Reading the interface between a minibinder and a STAS/SEC14 domain protein

The target was a STAS/SEC14 domain-containing protein from Paracoccaceae, possibly a single domain of it. Its site comprised two helical stretches and their flanking loops, faced by a three-helix binder of 68 residues. All structures and binding effects here were computed, not measured.

Target sequence: MAHYFKIIPQHSLIYVRYSGTVTIGDYASVVEGVAAHPDFSIEHKHLIDLTHLVRVKREYFKVMLMQARIAEWVAKARSEILSVVVAPTPEAMHATKMVLQSWERLDTPVVRRVIPDMEQAASLLGLDQSMLDGILAEIDRVAPDR

Starting binder: SNYDKLVELLKIFRKAMKKRSKGDYGKARKLFRKVIEKAEKPIEEGEDADDDDISDEDWEEALDSVED

Backbone model:
Amino acid sequence: MAHYFKIIPQHSLIYVRYSGTVTIGDYASVVEGVAAHPDFSIEHKHLIDLTHLVRVKREYFKVMLMQARIAEWVAKARSEILSVVVAPTPEAMHATKMVLQSWERLDTPVVRRVIPDMEQAASLLGLDQSMLDGILAEIDRVAPDR
Amino acid sequence: SNYDKLVELLKIFRKAMKKRSKGDYGKARKLFRKVIEKAEKPIEEGEDADDDDISDEDWEEALDSVED
Repeated sequence: MAHYFKIIPQHSLIYVRYSGTVTIGDYASVVEGVAAHPDFSIEHKHLIDLTHLVRVKREYFKVMLMQARIAEWVAKARSEILSVVVAPTPEAMHATKMVLQSWERLDTPVVRRVIPDMEQAASLLGLDQSMLDGILAEIDRVAPDR
Repeated sequence: SNYDKLVELLKIFRKAMKKRSKGDYGKARKLFRKVIEKAEKPIEEGEDADDDDISDEDWEEALDSVED
């Protein structure tokens, strides 16, 4: 499928994967599913995995709709929220830029780090590399792909 | 035009963020909901892929126009 998420409360982590051709519907499904999940916490760190992303349909009105929903939601945050985005391809980097531009020069509790390589994510998230590798290996066994 | 509608949405969104940064969460929430409502209207009227004529360049220009 085009999206997958898993909450790993032992590490205070929300993992999200977007794969293939991604629409705003995929983004909306992840946001709604995460918010409804019993292990959700606004204080969890985010790992946004775009390493399998092929294409994003650019729908800027829908981008603004989702940004407003997220902004309303994170307004309740009492501390900074780390969001690590792994964007190894030009398309993934571009898709990330388009979303993040709407937040530029605005005061937000979300601290975003965009990196080109999953191997850089563990230290940013405060995880052992072998721990993250194990988490990712398990996800690869169960997540839909293609 | 769709560009003018996008600029309007961006203005409302940035106003909401300013209210939030000043701690006026009630007004910020109302403004975020206004963004959602206005963005949904083109979607609801059958604006599938053909109705979204906003280019990446238009998006960047719109963002620059509402900055500050």

A script chose the substitutions, making each mutant from the best design so far, which I call the incumbent. Substituted positions always belong to the binder.

The first mutant was L6Q/L9F, in helix 1, where both leucines had rested against the target's F61. Its predicted grip was far looser than before. No reliable pose emerged to show new contacts. A polar glutamine may have suited the aromatic ring poorly, or the phenylalanine may have crowded it.

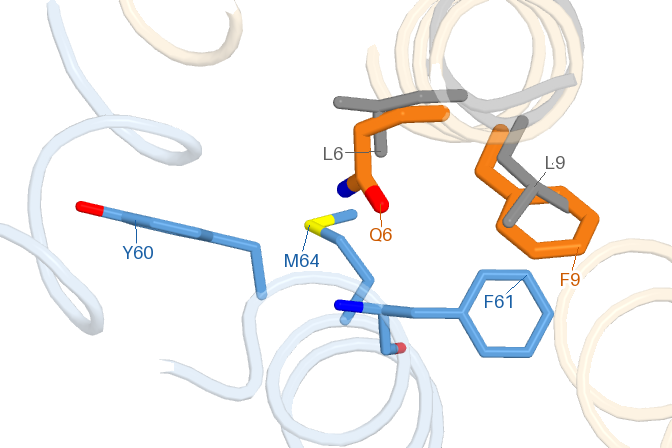
L6Q/L9F near target Y60, F61 and M64, with old side chains gray, new ones orange and target residues blue. Here and below, any dashes link polar atoms that lie close in one sampled model; the discussion ignores those that don't recur across predictions.

In F13L/E40L, F13 of helix 1 had nestled among target M64, Q67, A68, W103 and L106, while E40 of helix 2 had touched target L65 and formed a salt bridge with R69. The mutant was predicted to be a much weaker binder and could not be placed with confidence. Leucine might underfill the ring's largely hydrophobic pocket, although the bridging charge was removed too.

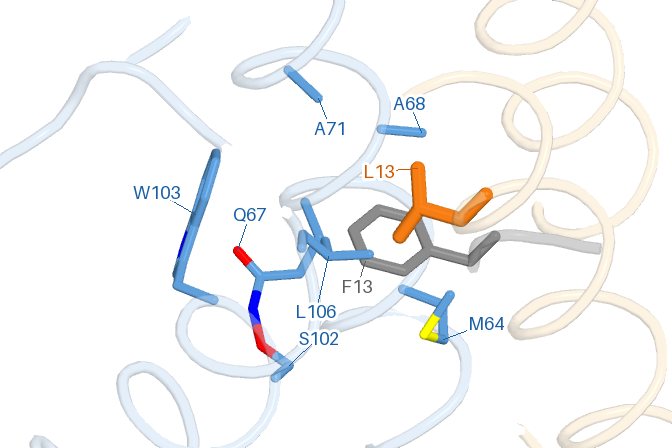
F13L beside target M64, Q67, A68, W103 and L106.

D56E/E60D swapped two acids in helix 3. D56 had paired with target R58, hydrogen-bonded to Y60 and H94 and touched M98; E60 had paired with target K97 and hydrogen-bonded to Q101. Modelled binding deteriorated sharply. E56 kept only the target's H94, and D60 hardly reached Q101. Charge was conserved, so side-chain length probably mattered at one or both positions.

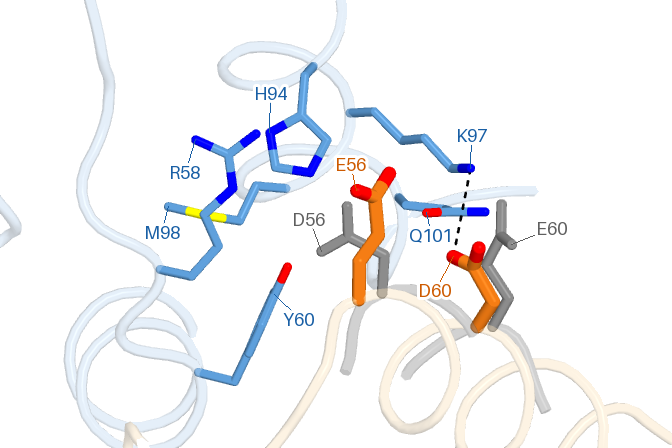
D56E/E60D with target R58, Y60, H94, K97 and Q101.

Next came L9Y/R29I. L9 had touched target F61, and R29 of helix 2 had made a salt bridge with target E72. The calculations left binding about unchanged. Y9 stayed on F61, while I29 lay against the target's E72, A75 and K76, perhaps making up for the bridge with nonpolar contact. Tolerance of a ring at position 9 also cast suspicion on L6Q in the first mutant.

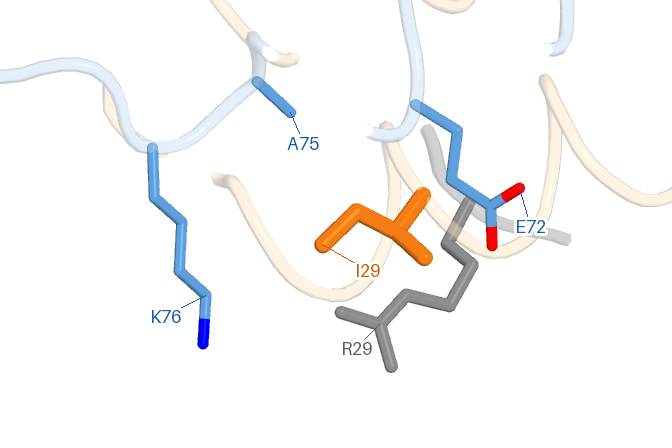
R29I against target E72, A75 and K76.

R29Y/W59F replaced that arginine along with W59 of helix 3, which had sat against target Y60, M64 and S102 and hydrogen-bonded to Q101 and the M98 backbone. The computed verdict was strongly destabilizing for binding. Y29 touched E72 without a salt bridge. F59 contacted the target's Y60, M98, S102 and W103 but made no hydrogen bonds. Phenylalanine lacks the indole NH, a plausible cost, though the tyrosine may have shared the blame.

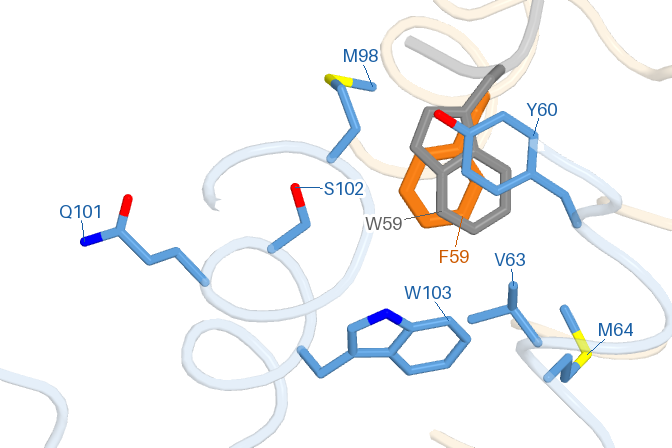
W59F among target Y60, M64, M98, Q101, S102 and W103.

R29Y/I54W again changed the partner of target E72, this time with I54, a loop residue that had leaned on target Y60. The modelled hold was much looser, and no dependable pose was found. Tryptophan may have been too bulky for the loop, but its effect could not be separated from that of R29Y.

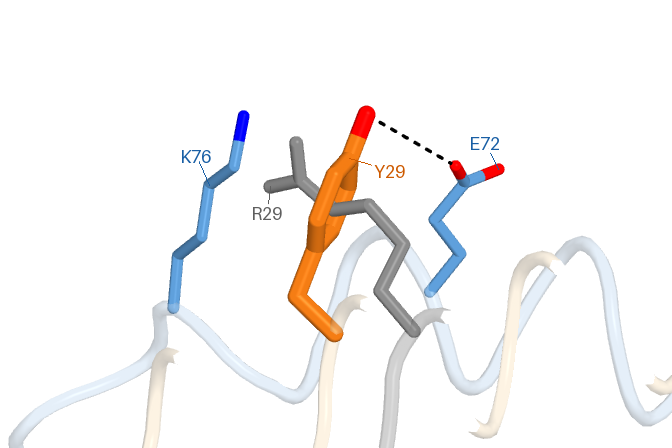
R29Y near target E72 and K76.

D52Y/W59G changed the loop aspartate that had touched target E59 and hydrogen-bonded to the Y60 backbone, plus the tryptophan lying on target Y60 and M64. This was predicted to bind far more weakly, with its placement unresolved. Glycine would leave a cavity and loosen the helix, while tyrosine would be a poor mimic of a short carboxylate. Either could have sufficed.

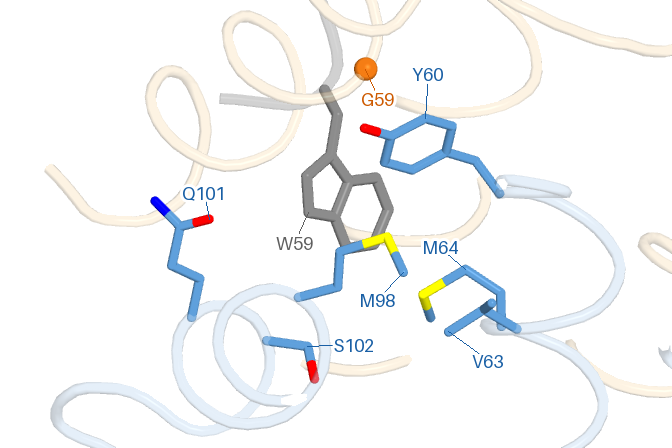
W59G with target Y60, M64, M98, Q101 and S102.

F13E/R29Y altered the ring seated between target M64, W103 and L106, and the arginine paired with target E72. Predicted binding fell steeply. Of the ring's neighbours, E13 retained only M64, and Y29 again merely touched E72. An acid in a greasy pocket seemed the likeliest problem, with the caveat that R29Y was never tested alone.

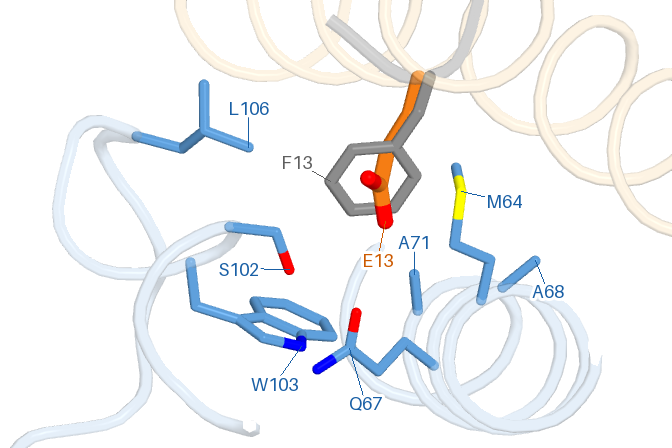
F13E near target M64, Q67, A68, W103 and L106.

D56E/E67L combined changes in helix 3, where D56 had linked target R58, Y60 and H94, and E67 had formed a salt bridge with target R105. The models indicated weaker binding. E56 once more held only H94, while L67 touched the target's E104 and R105 and hydrogen-bonded to the latter through its own backbone. The repeated loss of R58 and Y60 suggested that glutamate was too long for position 56.

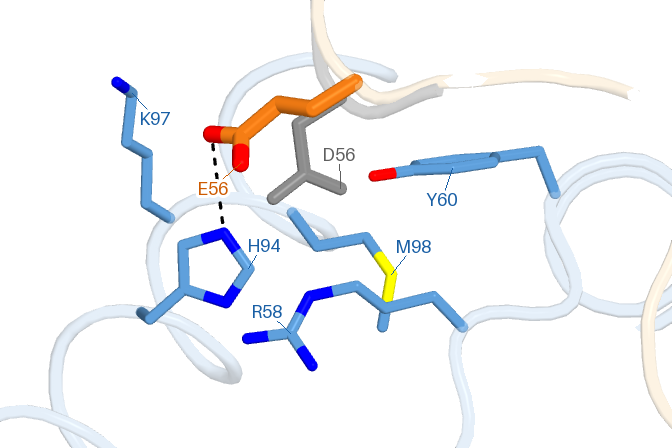
D56E beside target R58, Y60, H94 and M98.

L9V/M17N was confined to helix 1, where L9 had contacted target F61 and M17 had contacted target W103 and L106. The computed verdict was stabilizing, so this became the incumbent and both substitutions were carried forward. V9 touched the target's M64, and N17 kept L106. Binder R14 and R20 gained hydrogen bonds to the backbones of target E104 and A75, respectively, and binder Y25 reached target K76. Smaller side chains may have let the binder settle better, but neither could be credited alone.

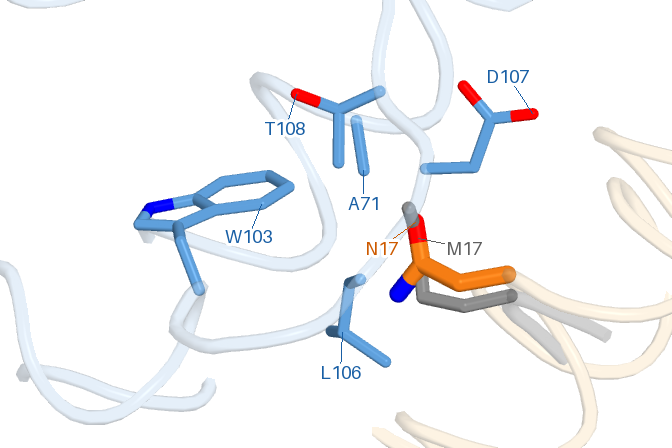
M17N with target W103, L106, D107 and T108.

On that background, F13L/E67D shortened the ring, whose pocket now included target S102, and the acid paired with target R105. Its predicted hold was far looser than the incumbent's, and the pose was too uncertain to read. F13L had now accompanied large losses with different partners, which pointed toward a need for the full ring.

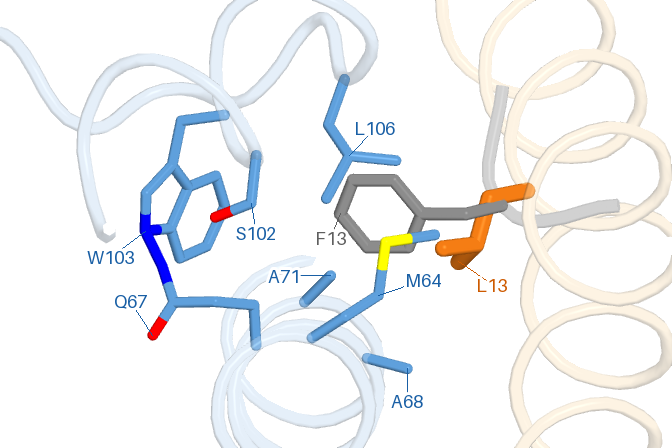
F13L amid target M64, Q67, A68, S102, W103 and L106.

In R14Y/D56L, R14 of helix 1 had touched target L106 and bonded to the E104 backbone, and D56 had engaged target R58, Y60, H94 and M98. The mutant was modelled as a much weaker binder. Y14 lay against the target's R105 and L106, and L56 touched only H94. Both had traded polar bonds for simple contact, which probably repaid too little.

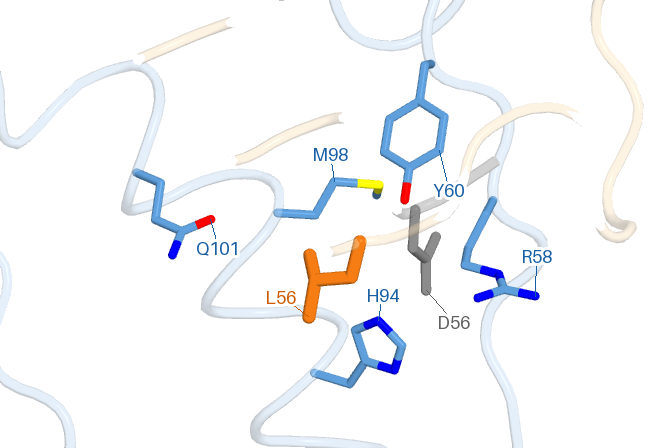
D56L near target R58, Y60, H94 and M98.

E40K/E67F replaced E40, which by now only touched target L65, and E67, the partner of target R105. Predicted binding stayed about the same, so the incumbent remained. K40 still touched L65, and F67 rested on the target's R105 and L106. Lysine preserved the aliphatic stem, and an aromatic face against arginine may have compensated for the missing salt bridge.

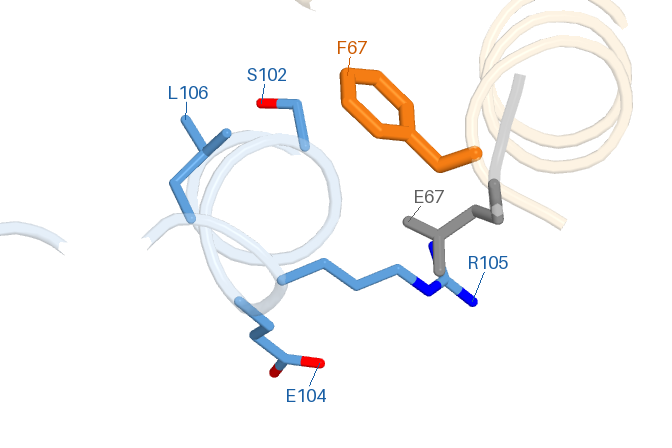
E67F beside target E104, R105 and L106.

R29H/F32N changed neighbours in helix 2: R29 had paired with target E72, and F32 had covered target A68, A71 and E72. The calculations suggested little change in binding, and neither substitution was kept. Both new residues hydrogen-bonded to E72, and N32 also touched A68 and bonded to its backbone. These bonds plausibly offset the lost ring and charge.

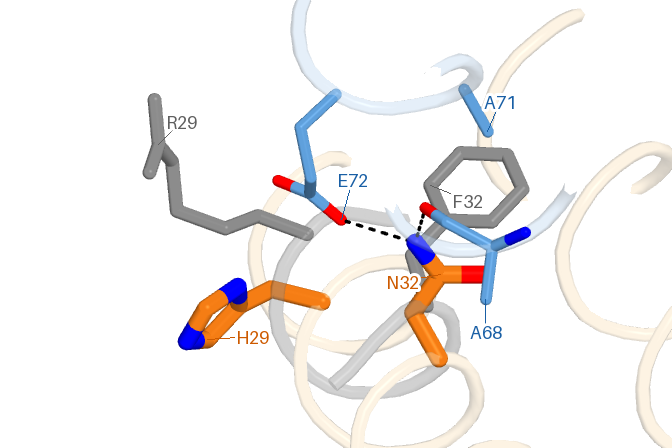
R29H/F32N with target A68, A71 and E72.

L63R/E67L altered the end of helix 3, where L63 had touched target Q101 and E67 had paired with target R105. The computed verdict was destabilizing. R63 found no lasting partner, and L67 only grazed R105. Unlike phenylalanine, leucine may have offered too little in exchange for the salt bridge, and a new positive charge near R105 could also have hurt.

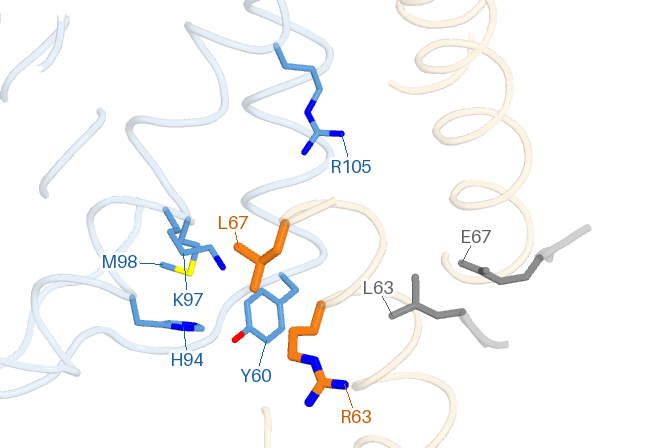
L63R/E67L with target K97, M98 and R105, the old binder overlaid on the new pose.

In N17T/R20V, N17 had touched target L106, while R20 of helix 1 had contacted target A75 and P109 and hydrogen-bonded to the backbones of A75 and D107. The predicted grip was looser. T17 only brushed the target's D107 and T108, and V20 kept just a contact with A75. Valine has neither arginine's reach nor its hydrogen-bond donors, which may explain part of the loss.

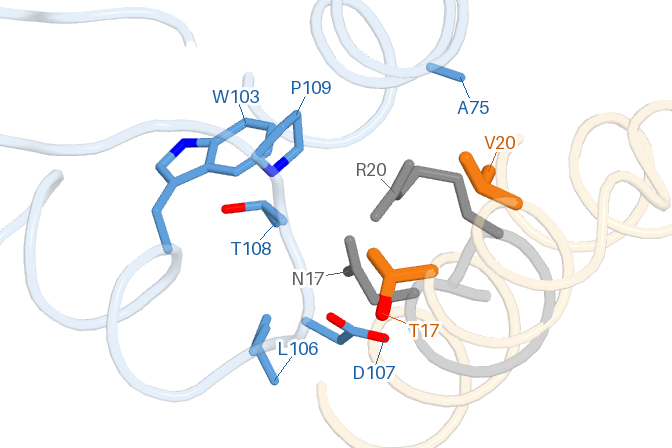
N17T/R20V near target A75, L106, D107, T108 and P109.

R29E/V35A changed the arginine paired with target E72 and a helix 2 valine resting on target A68. This mutant was expected to bind far more weakly. E29 sat close to the like-charged E72, and A35 scarcely met A68. Since uncharged residues had been tolerated at position 29, repulsion seemed a better explanation than the missing bridge, perhaps compounded by thinner packing at 35.

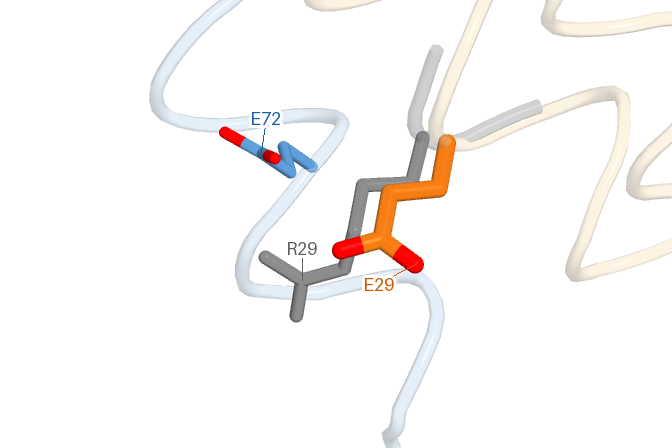
R29E next to target E72.

F32W/D51E enlarged the ring covering target A68, A71 and E72, and lengthened a loop aspartate that had lacked any consistent target contact. Modelled binding improved, and both substitutions were kept. W32 held the same neighbours and extended to the target's A75, while E51 formed a salt bridge with target R55 and touched K57 and R58. Broader coverage of small alanines and longer reach into a basic loop could each have helped.

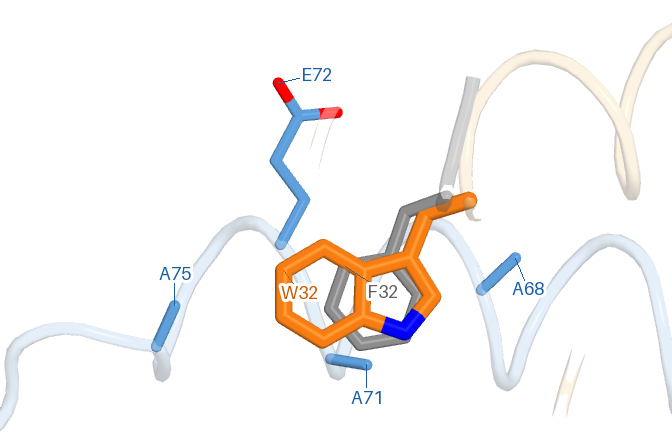
F32W against target A68, A71, E72 and A75.

The best design overall was therefore L9V/M17N/F32W/D51E, with a confidently modelled interface and far better predicted binding than the start.

Final binder: SNYDKLVEVLKIFRKANKKRSKGDYGKARKLWRKVIEKAEKPIEEGEDADEDDISDEDWEEALDSVED

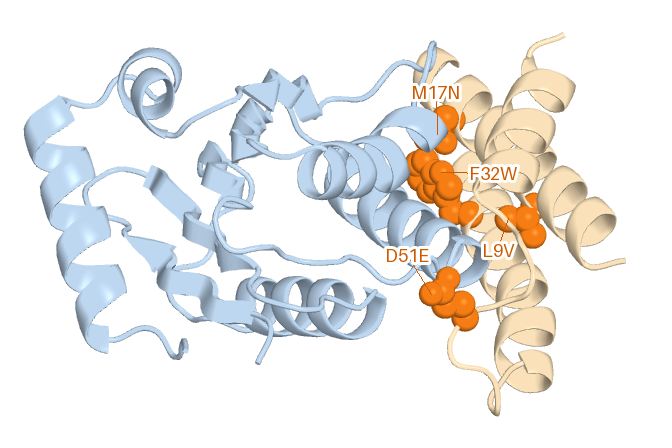
The final complex, with the target pale blue, the binder pale orange and side chains differing from the start as orange spheres.

Because substitutions always came in pairs, what this target wanted from a binder has to be inferred. The predictions favored an aromatic core: F13 in the pocket around target M64, W103 and L106, W59 against target Y60 and M64, and W32 across target A68 to A75. They favored keeping L6 against target F61, with the smaller V9 and N17 further along helix 1.

Around that core, the predictions favored polar side chains of the right length: aspartate at 56 for target R58 and Y60, glutamate at 51 for target R55 and at 60 for target Q101, and D52, R14 and R20 for exposed target backbone. There was more latitude at 40, at 67, where glutamate or phenylalanine served, and at 29 and 32, where hydrogen bonds could apparently stand in for charge and bulk. The changes to avoid, on these predictions, were shrinking or charging F13, shrinking W59, replacing D56, adding bulk at 54, using leucine at 67, and putting an acid, or possibly tyrosine, at 29 opposite the target's E72.